The target is a phage protein from Cellvibrionaceae.

Target sequence: MANPTILIKEYNIIWEALAHYEKYLEQMSLSSSSEDEELIFDEKLQDIESARKTIQYGALNSYGVELK

Starting antibody Fv, with heavy (H:) and light (L:) chains each numbered sequentially and unprefixed residues belonging to the target: VH: QVQLPESGPRLVKPSETLSLTCSVSGESISNGGQRWTWIRQHPGKGLEWIGNIVLDEFINYSPSLKTRLTISIDTSKNQFYLRLNSATAADTAVYYCARLYKIIMTLEGVEADEDVWGQGTTVTVSS VL: DIVMTQSPLSLPVTPGEPASISCRSSQSLDLDPRYTLLDWYLQKPGQSPQLLIYLVSKRFSGVPDRFSGSGSGTYFTLKISRVEAEDVGVYYCMQLSQLPYTFGQGTKVEIK

All structures and outcomes here are model predictions, not experimental results.

## Step 1: H:Met105

What happens on changing H:methionine 105 to phenylalanine? This CDR-H3 methionine rests against the target's strand residues Val65 and Leu67, and its backbone hydrogen-bonds to that of Glu66.

The design ranks worse, so the starting antibody remains the reference. The model cannot place the variant with confidence, leaving no contacts to interpret. A rigid ring may fit this spot less well than a flexible chain.

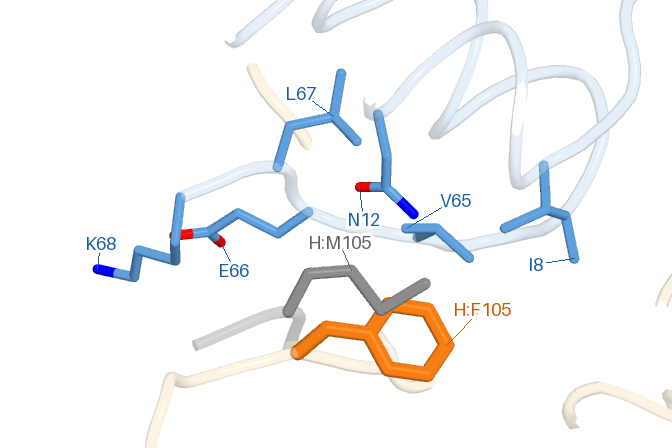
H:methionine 105 (old side chain, gray) to phenylalanine (new, orange), with target residues including Val65, Glu66 and Leu67 in blue. These views use one predicted model apiece and draw its polar contacts as dashes; only those that persist from model to model count as bonds in the text.

## Step 2: H:Tyr101

Does it matter if we change H:tyrosine 101 to lysine? This CDR-H3 tyrosine only grazes Gly64.

Computed binding goes up, and the lysine variant becomes the reference. Lysine also just brushes Gly64, so the contacts do not explain the gain. An indirect effect on the loop's shape or charge is possible.

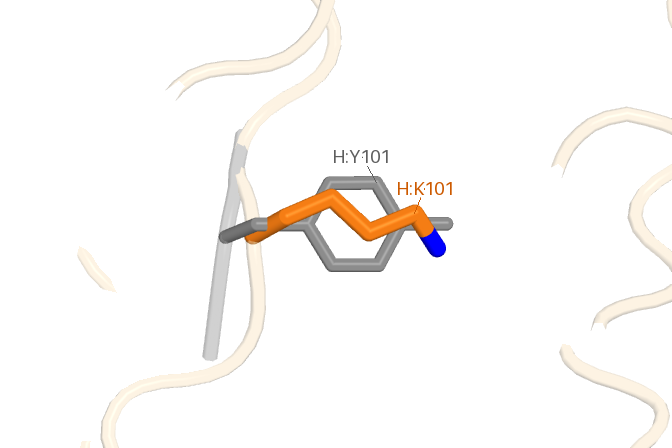
H:tyrosine 101 to lysine, with no target residue near enough to draw.

## Step 3: H:Ile103

What about H:isoleucine 103 to leucine? The isoleucine lies against Val65 and forms backbone-to-backbone hydrogen bonds with Gly64 and Glu66.

The ranking is about the same, and the reference keeps isoleucine. Leucine makes the same contacts. Because the hydrogen bonds belong to the main chain, a similarly sized hydrophobic side chain can probably serve equally well.

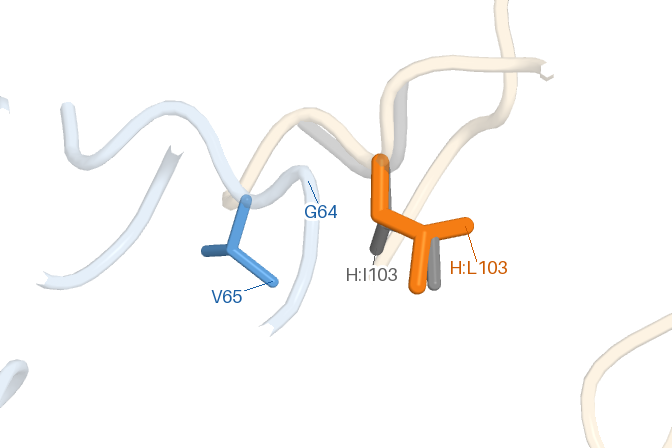
H:isoleucine 103 to leucine, beside Gly64 and Val65.

## Step 4: H:Met105

How does H:methionine 105 to tryptophan fare? The methionine contacts Val65 and Leu67 and pairs with the Glu66 backbone.

Tryptophan is disfavored by the calculation and is dropped. It touches Ile8, Asn12 and Val65 and bonds to the backbones of Glu66 and Lys68, but misses Leu67. Elsewhere, L:Asp32 stops packing against Lys9. As with phenylalanine, the ring may be too bulky or stiff to settle where methionine does.

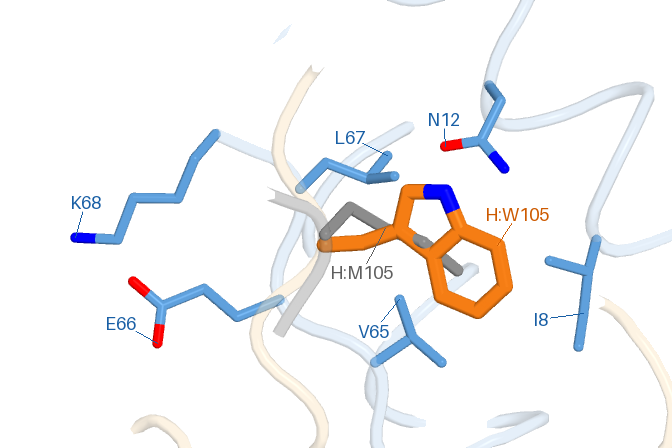
H:methionine 105 to tryptophan, among target residues including Ile8, Asn12, Val65 and Leu67.

## Step 5: L:Asp32

What follows from changing L:aspartate 32 to phenylalanine? This CDR-L1 aspartate leans on Lys9 and hydrogen-bonds to the backbone of Ile8 and Lys9, at the start of a target helix.

The substitution is predicted to diminish binding and is not kept. Phenylalanine still touches Lys9 but cannot make those hydrogen bonds. CDR-H3 gains contact with Lys68, while H:Met105 loses Leu67. The first turn of a helix exposes backbone NH groups, which a carboxylate probably suits better than a nonpolar ring.

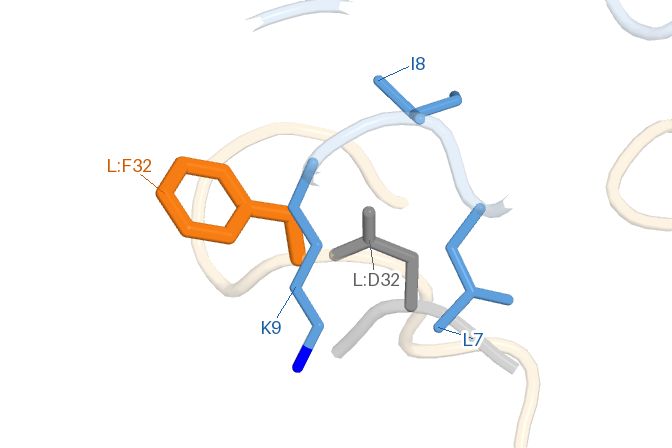
L:aspartate 32 to phenylalanine, near Leu7, Ile8 and Lys9.

## Step 6: L:Leu96

What does L:leucine 96 to phenylalanine do? This CDR-L3 leucine has no consistent contact with the target.

The variant is a poorer predicted binder, and the reference stands. The ring only skims Ser62 and Tyr63, yet the heavy chain's contacts shift. H:Arg35, H:Glu57 and H:Met105 gain Leu60, Tyr57 and Ile8, respectively, while H:Leu55, H:Leu103's counterpart H:Ile103 and H:Met105 lose Tyr57, Val65 and Leu67. The added bulk may nudge neighboring loops.

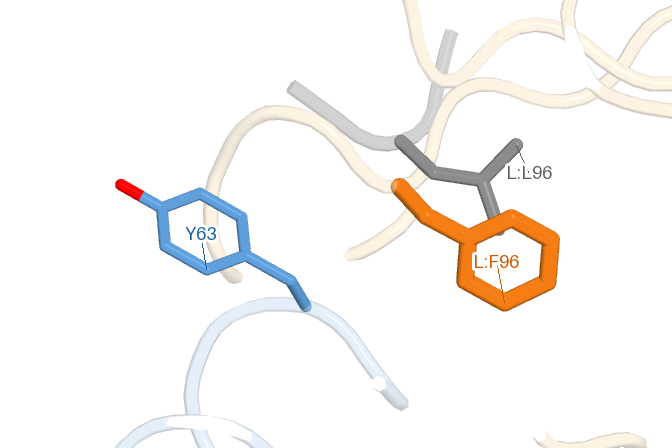
L:leucine 96 to phenylalanine, next to Tyr63.

## Step 7: H:Lys102

What is the effect of H:lysine 102 to tyrosine? This CDR-H3 lysine lies along Leu60 and Glu66 and forms a salt bridge with the glutamate.

The design ranks far worse, so lysine stays. No reliable binding pose emerges. Tyrosine has neither the positive charge nor the slim shape of lysine, and either loss could matter.

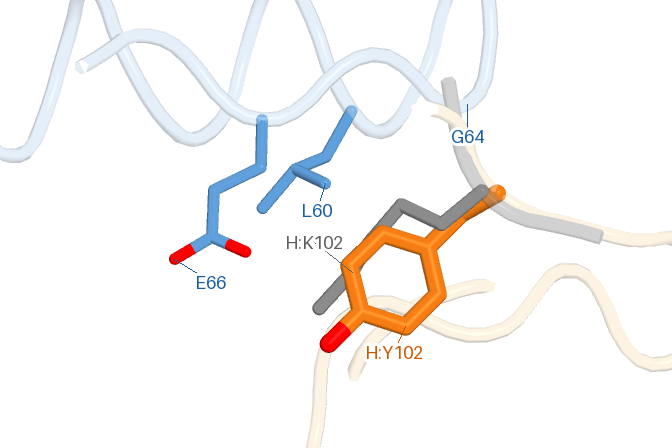
H:lysine 102 to tyrosine, with Leu60, Gly64 and Glu66.

## Step 8: L:Leu37

How does the design respond to L:leucine 37 to valine? The leucine, in CDR-L1, touches both Ile8 and Tyr63.

Computed binding goes down, and valine is discarded. It keeps Tyr63 but no longer reaches Ile8. Although H:Glu57 now meets Tyr57 and L:Tyr101 bonds to the Asn61 backbone, the shorter side chain likely leaves a gap in a hydrophobic patch.

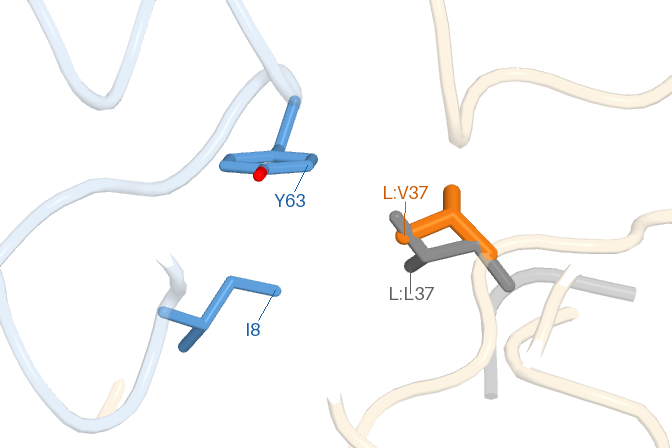
L:leucine 37 to valine, with Ile8 and Tyr63.

## Step 9: H:Phe58

What comes of H:phenylalanine 58 to tryptophan? This CDR-H2 ring sits against the helix residues Tyr57 and Asn61.

Predicted binding is essentially unchanged, and phenylalanine is retained. Tryptophan keeps both partners and spreads onto Thr54 and Gly58. Other contacts appear with Leu60, Asn61 and Ile8, while H:Ile103 loses Val65 and H:Met105 loses Leu67. This helix face seems to have room for a larger ring, though gains and losses may cancel.

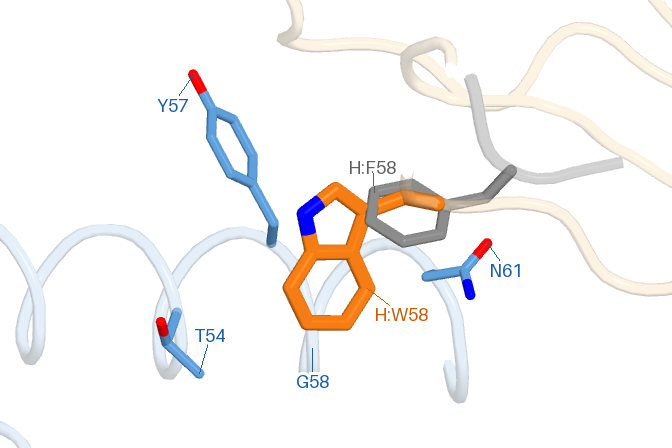
H:phenylalanine 58 to tryptophan, along Thr54, Tyr57, Gly58 and Asn61.

## Step 10: H:Ile104

What if we change H:isoleucine 104 to leucine? The isoleucine, in CDR-H3, rests on Lys68.

The calculation disfavors leucine, so the reference holds. The new side chain touches Glu66 instead, H:Met105 loses Leu67, and L:Asp32 no longer packs against Lys9. Isoleucine branches close to the backbone, which favors an extended conformation and may help this stretch pair with the target strand.

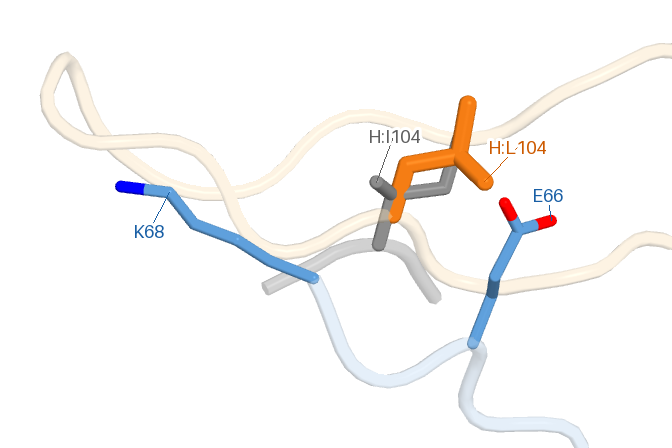
H:isoleucine 104 to leucine, near Glu66 and Lys68.

## Step 11: H:Val54, L:Leu31 and L:Tyr35

What happens when H:valine 54 to isoleucine, L:leucine 31 to phenylalanine and L:tyrosine 35 to phenylalanine come together? The CDR-H2 valine lightly touches Leu60 and Asn61. In CDR-L1, the leucine contacts Leu7 and the tyrosine contacts Ile8.

The combination ranks worse, and none of it is kept. H:Ile54 sits more firmly on Leu60 and Asn61, L:Phe35 covers Ile8, Lys9 and Asn12, and CDR-H3 adds contacts with Lys68 and Glu16. However, L:Phe31 has no lasting partner, and L:Asp32 stops packing against Lys9. CDR-L1 may be seated less well, but no single substitution can be blamed.

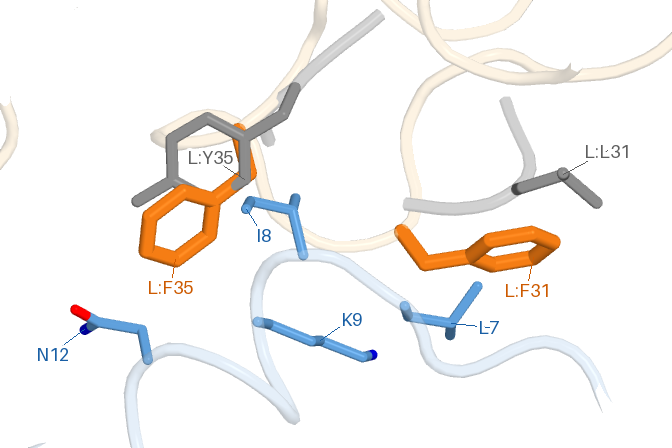
L:tyrosine 35 to phenylalanine and L:leucine 31 to phenylalanine, with Leu7, Ile8, Lys9 and Asn12.

## Step 12: H:Lys102

Where does H:lysine 102 to arginine lead? The lysine packs against Leu60 and Glu66 and pairs its charge with Glu66.

Computed binding goes down sharply, and lysine remains. Arginine keeps the salt bridge and the Leu60 contact but loses the packing against Glu66, and H:Met105 slips off Leu67. Charge alone is evidently not enough. Taken with the tyrosine result, this suggests a site that suits a slender side chain better than a broad, flat end group.

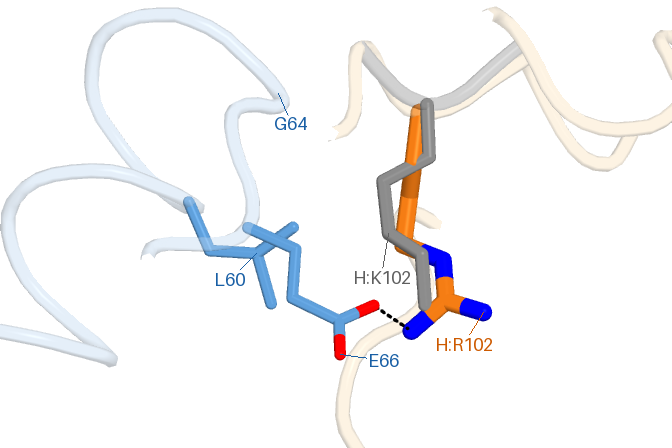
H:lysine 102 to arginine, with Leu60, Gly64 and Glu66.

## Step 13: H:Met105

And H:methionine 105 to histidine? The methionine lies on Val65 and Leu67, with its backbone bonded to Glu66.

Histidine makes a far poorer predicted binder and is set aside. It hydrogen-bonds to Asn12 and pairs with the Glu66 and Lys68 backbones, and H:Asn60 gains a bond to the Asn61 backbone. The packing against Val65 and Leu67 is gone, however. All the rings tried here fall behind methionine, suggesting that the site prefers a flexible, nonpolar chain.

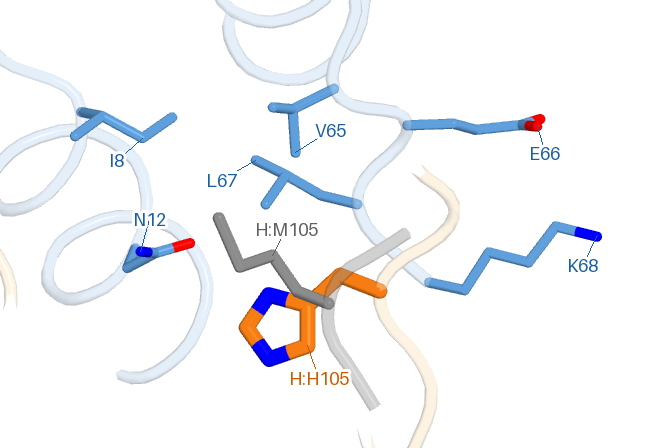
H:methionine 105 to histidine, among target residues including Asn12, Val65, Glu66 and Leu67.

## Step 14: L:Leu31

How does L:leucine 31 to glutamate compare? The leucine makes a hydrophobic contact with Leu7.

It ranks about level with the reference, which keeps leucine. Glutamate gives up Leu7 for a salt bridge with Lys9, while L:Asp32 loses its packing against that lysine. One interaction appears to replace another of similar worth.

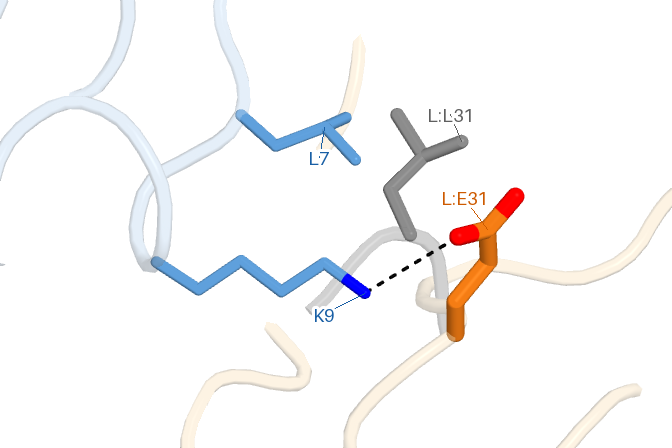
L:leucine 31 to glutamate, near Leu7 and Lys9, with the old binder overlaid on the new pose.

## Step 15: H:Ile103, H:Leu107 and H:Val110

What is the joint effect of H:isoleucine 103 to leucine, H:leucine 107 to glycine and H:valine 110 to isoleucine? Of these CDR-H3 residues, only H:Ile103 consistently meets the target, through Val65 and the backbones of Gly64 and Glu66.

The set is predicted to boost binding, and all three substitutions enter the reference. H:Leu103 keeps the same contacts and the other two still have no stable ones, so the contacts offer no explanation. Since H:Leu103 was neutral alone, the gain probably involves H:Gly107, H:Ile110 or the combination, perhaps through the way the loop turns.

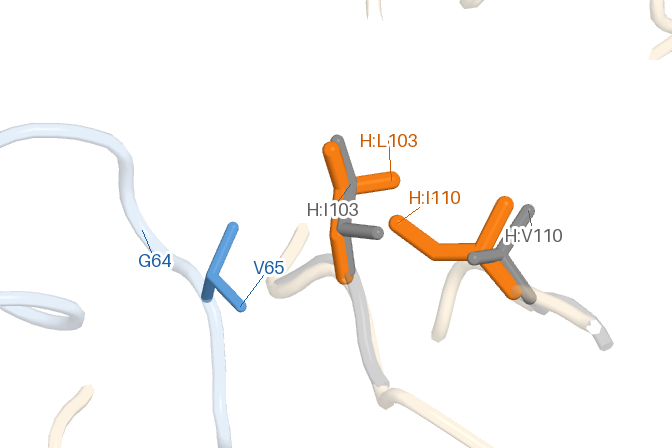
H:isoleucine 103 to leucine and H:valine 110 to isoleucine, shown with Gly64 and Val65.

## Step 16: L:Ser97

What results from L:serine 97 to isoleucine? This CDR-L3 serine makes only glancing contact with Tyr63.

Computed binding hardly moves, so serine stays. Isoleucine is just as marginal against Tyr63, and H:Val54 loses contact with Asn61. The position seems too peripheral for the extra hydrophobic surface to count.

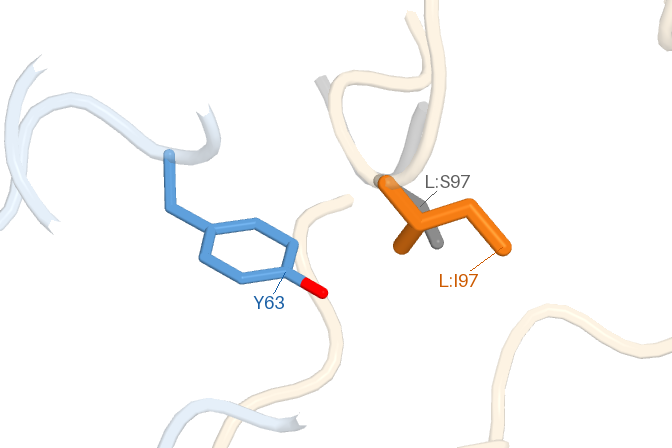
L:serine 97 to isoleucine, beside Tyr63.

## Step 17: H:Phe58, L:Arg34 and L:Tyr35

How do H:phenylalanine 58 to tyrosine, L:arginine 34 to phenylalanine and L:tyrosine 35 to isoleucine fare together? The phenylalanine contacts Tyr57 and Asn61. In CDR-L1, the arginine just reaches Lys9 and the tyrosine rests on Ile8.

The group is disfavored by the calculation and left behind. H:Tyr58 and L:Ile35 keep their predecessors' partners, while L:Phe34 has no regular contact. H:Arg35 gains Leu60 and L:Leu31 gains Tyr63, but H:Met105 loses Leu67. Hydrogen bonds from H:Arg35 to the Tyr63 backbone and from L:Asp32 to the Lys9 backbone also vanish. These losses may explain the drop, though the responsible substitution is unknown.

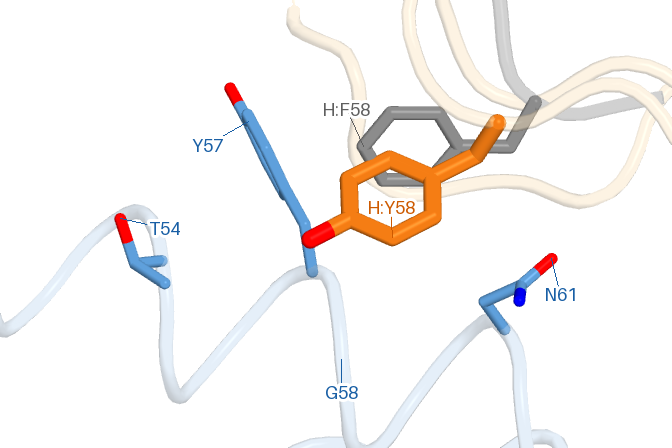
H:phenylalanine 58 to tyrosine, with Thr54, Tyr57, Gly58 and Asn61.

## Step 18: H:Thr106

What does H:threonine 106 to valine bring? This CDR-H3 threonine makes no sustained contact with the target.

The variant is a better predicted binder and becomes the reference. Valine packs against Lys68, H:Ile104 adds Glu66, and H:Met105 gains Ile8 and a backbone hydrogen bond with Lys68. Replacing a hydroxyl with a methyl preserves the branched shape and probably suits the lysine's hydrocarbon stem, helping the strand pairing extend.

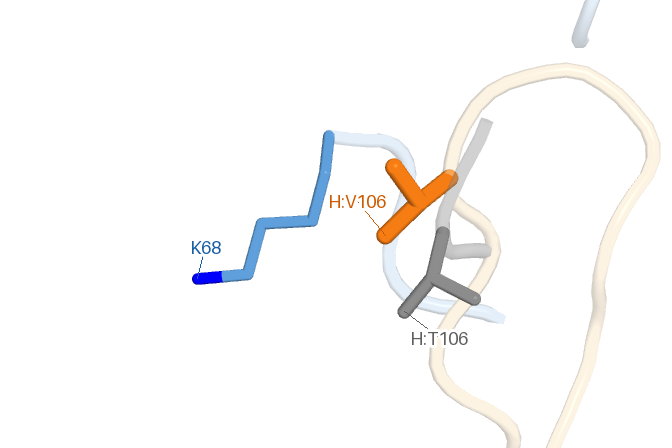
H:threonine 106 to valine, next to Lys68.

## What does this target want from a binder?

The best design comes from step 18. It carries H:Lys101, H:Leu103, H:Val106, H:Gly107 and H:Ile110 and ranks far better than the start, with a predicted interface of moderate confidence.

Its sequence is: VH: QVQLPESGPRLVKPSETLSLTCSVSGESISNGGQRWTWIRQHPGKGLEWIGNIVLDEFINYSPSLKTRLTISIDTSKNQFYLRLNSATAADTAVYYCARLKKLIMVGEGIEADEDVWGQGTTVTVSS VL: DIVMTQSPLSLPVTPGEPASISCRSSQSLDLDPRYTLLDWYLQKPGQSPQLLIYLVSKRFSGVPDRFSGSGSGTYFTLKISRVEAEDVGVYYCMQLSQLPYTFGQGTKVEIK

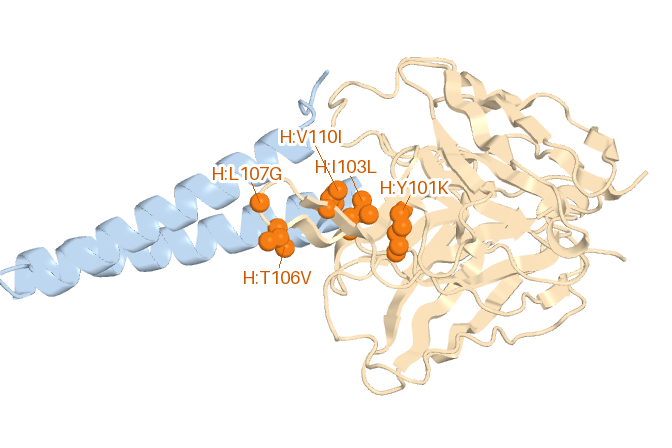
The whole final complex, with the target in pale blue, the binder in pale orange and the side chains that differ from the start as orange spheres.

The predictions favor a CDR-H3 that pairs backbone to backbone with the target from Gly64 to Lys68. They prefer lysine at H:102, against Leu60 and Glu66, and methionine at H:105, against Ile8, Asn12, Val65 and Leu67. H:103 accepts leucine or isoleucine, while isoleucine at H:104 and valine at H:106 provide branched, nonpolar cover for Lys68. Lysine at H:101 is favored for unclear reasons. H:Gly107, whose backbone bonds to Asn12 in the final model, and H:Ile110 are supported only as part of a set.

Around this core, the calculation favors L:Asp32 at the backbone near Lys9 and L:Leu37 spanning Ile8 and Tyr63. Phenylalanine and tryptophan serve about equally at H:58, on Tyr57 and Asn61, as do leucine and glutamate at L:31.

The predictions argue most strongly against tyrosine or arginine at H:102 and histidine at H:105. They also disfavor other rings at H:105, phenylalanine at L:32 or L:96, valine at L:37 and leucine at H:104. Added contacts often bring no predicted gain when existing ones are lost along the way.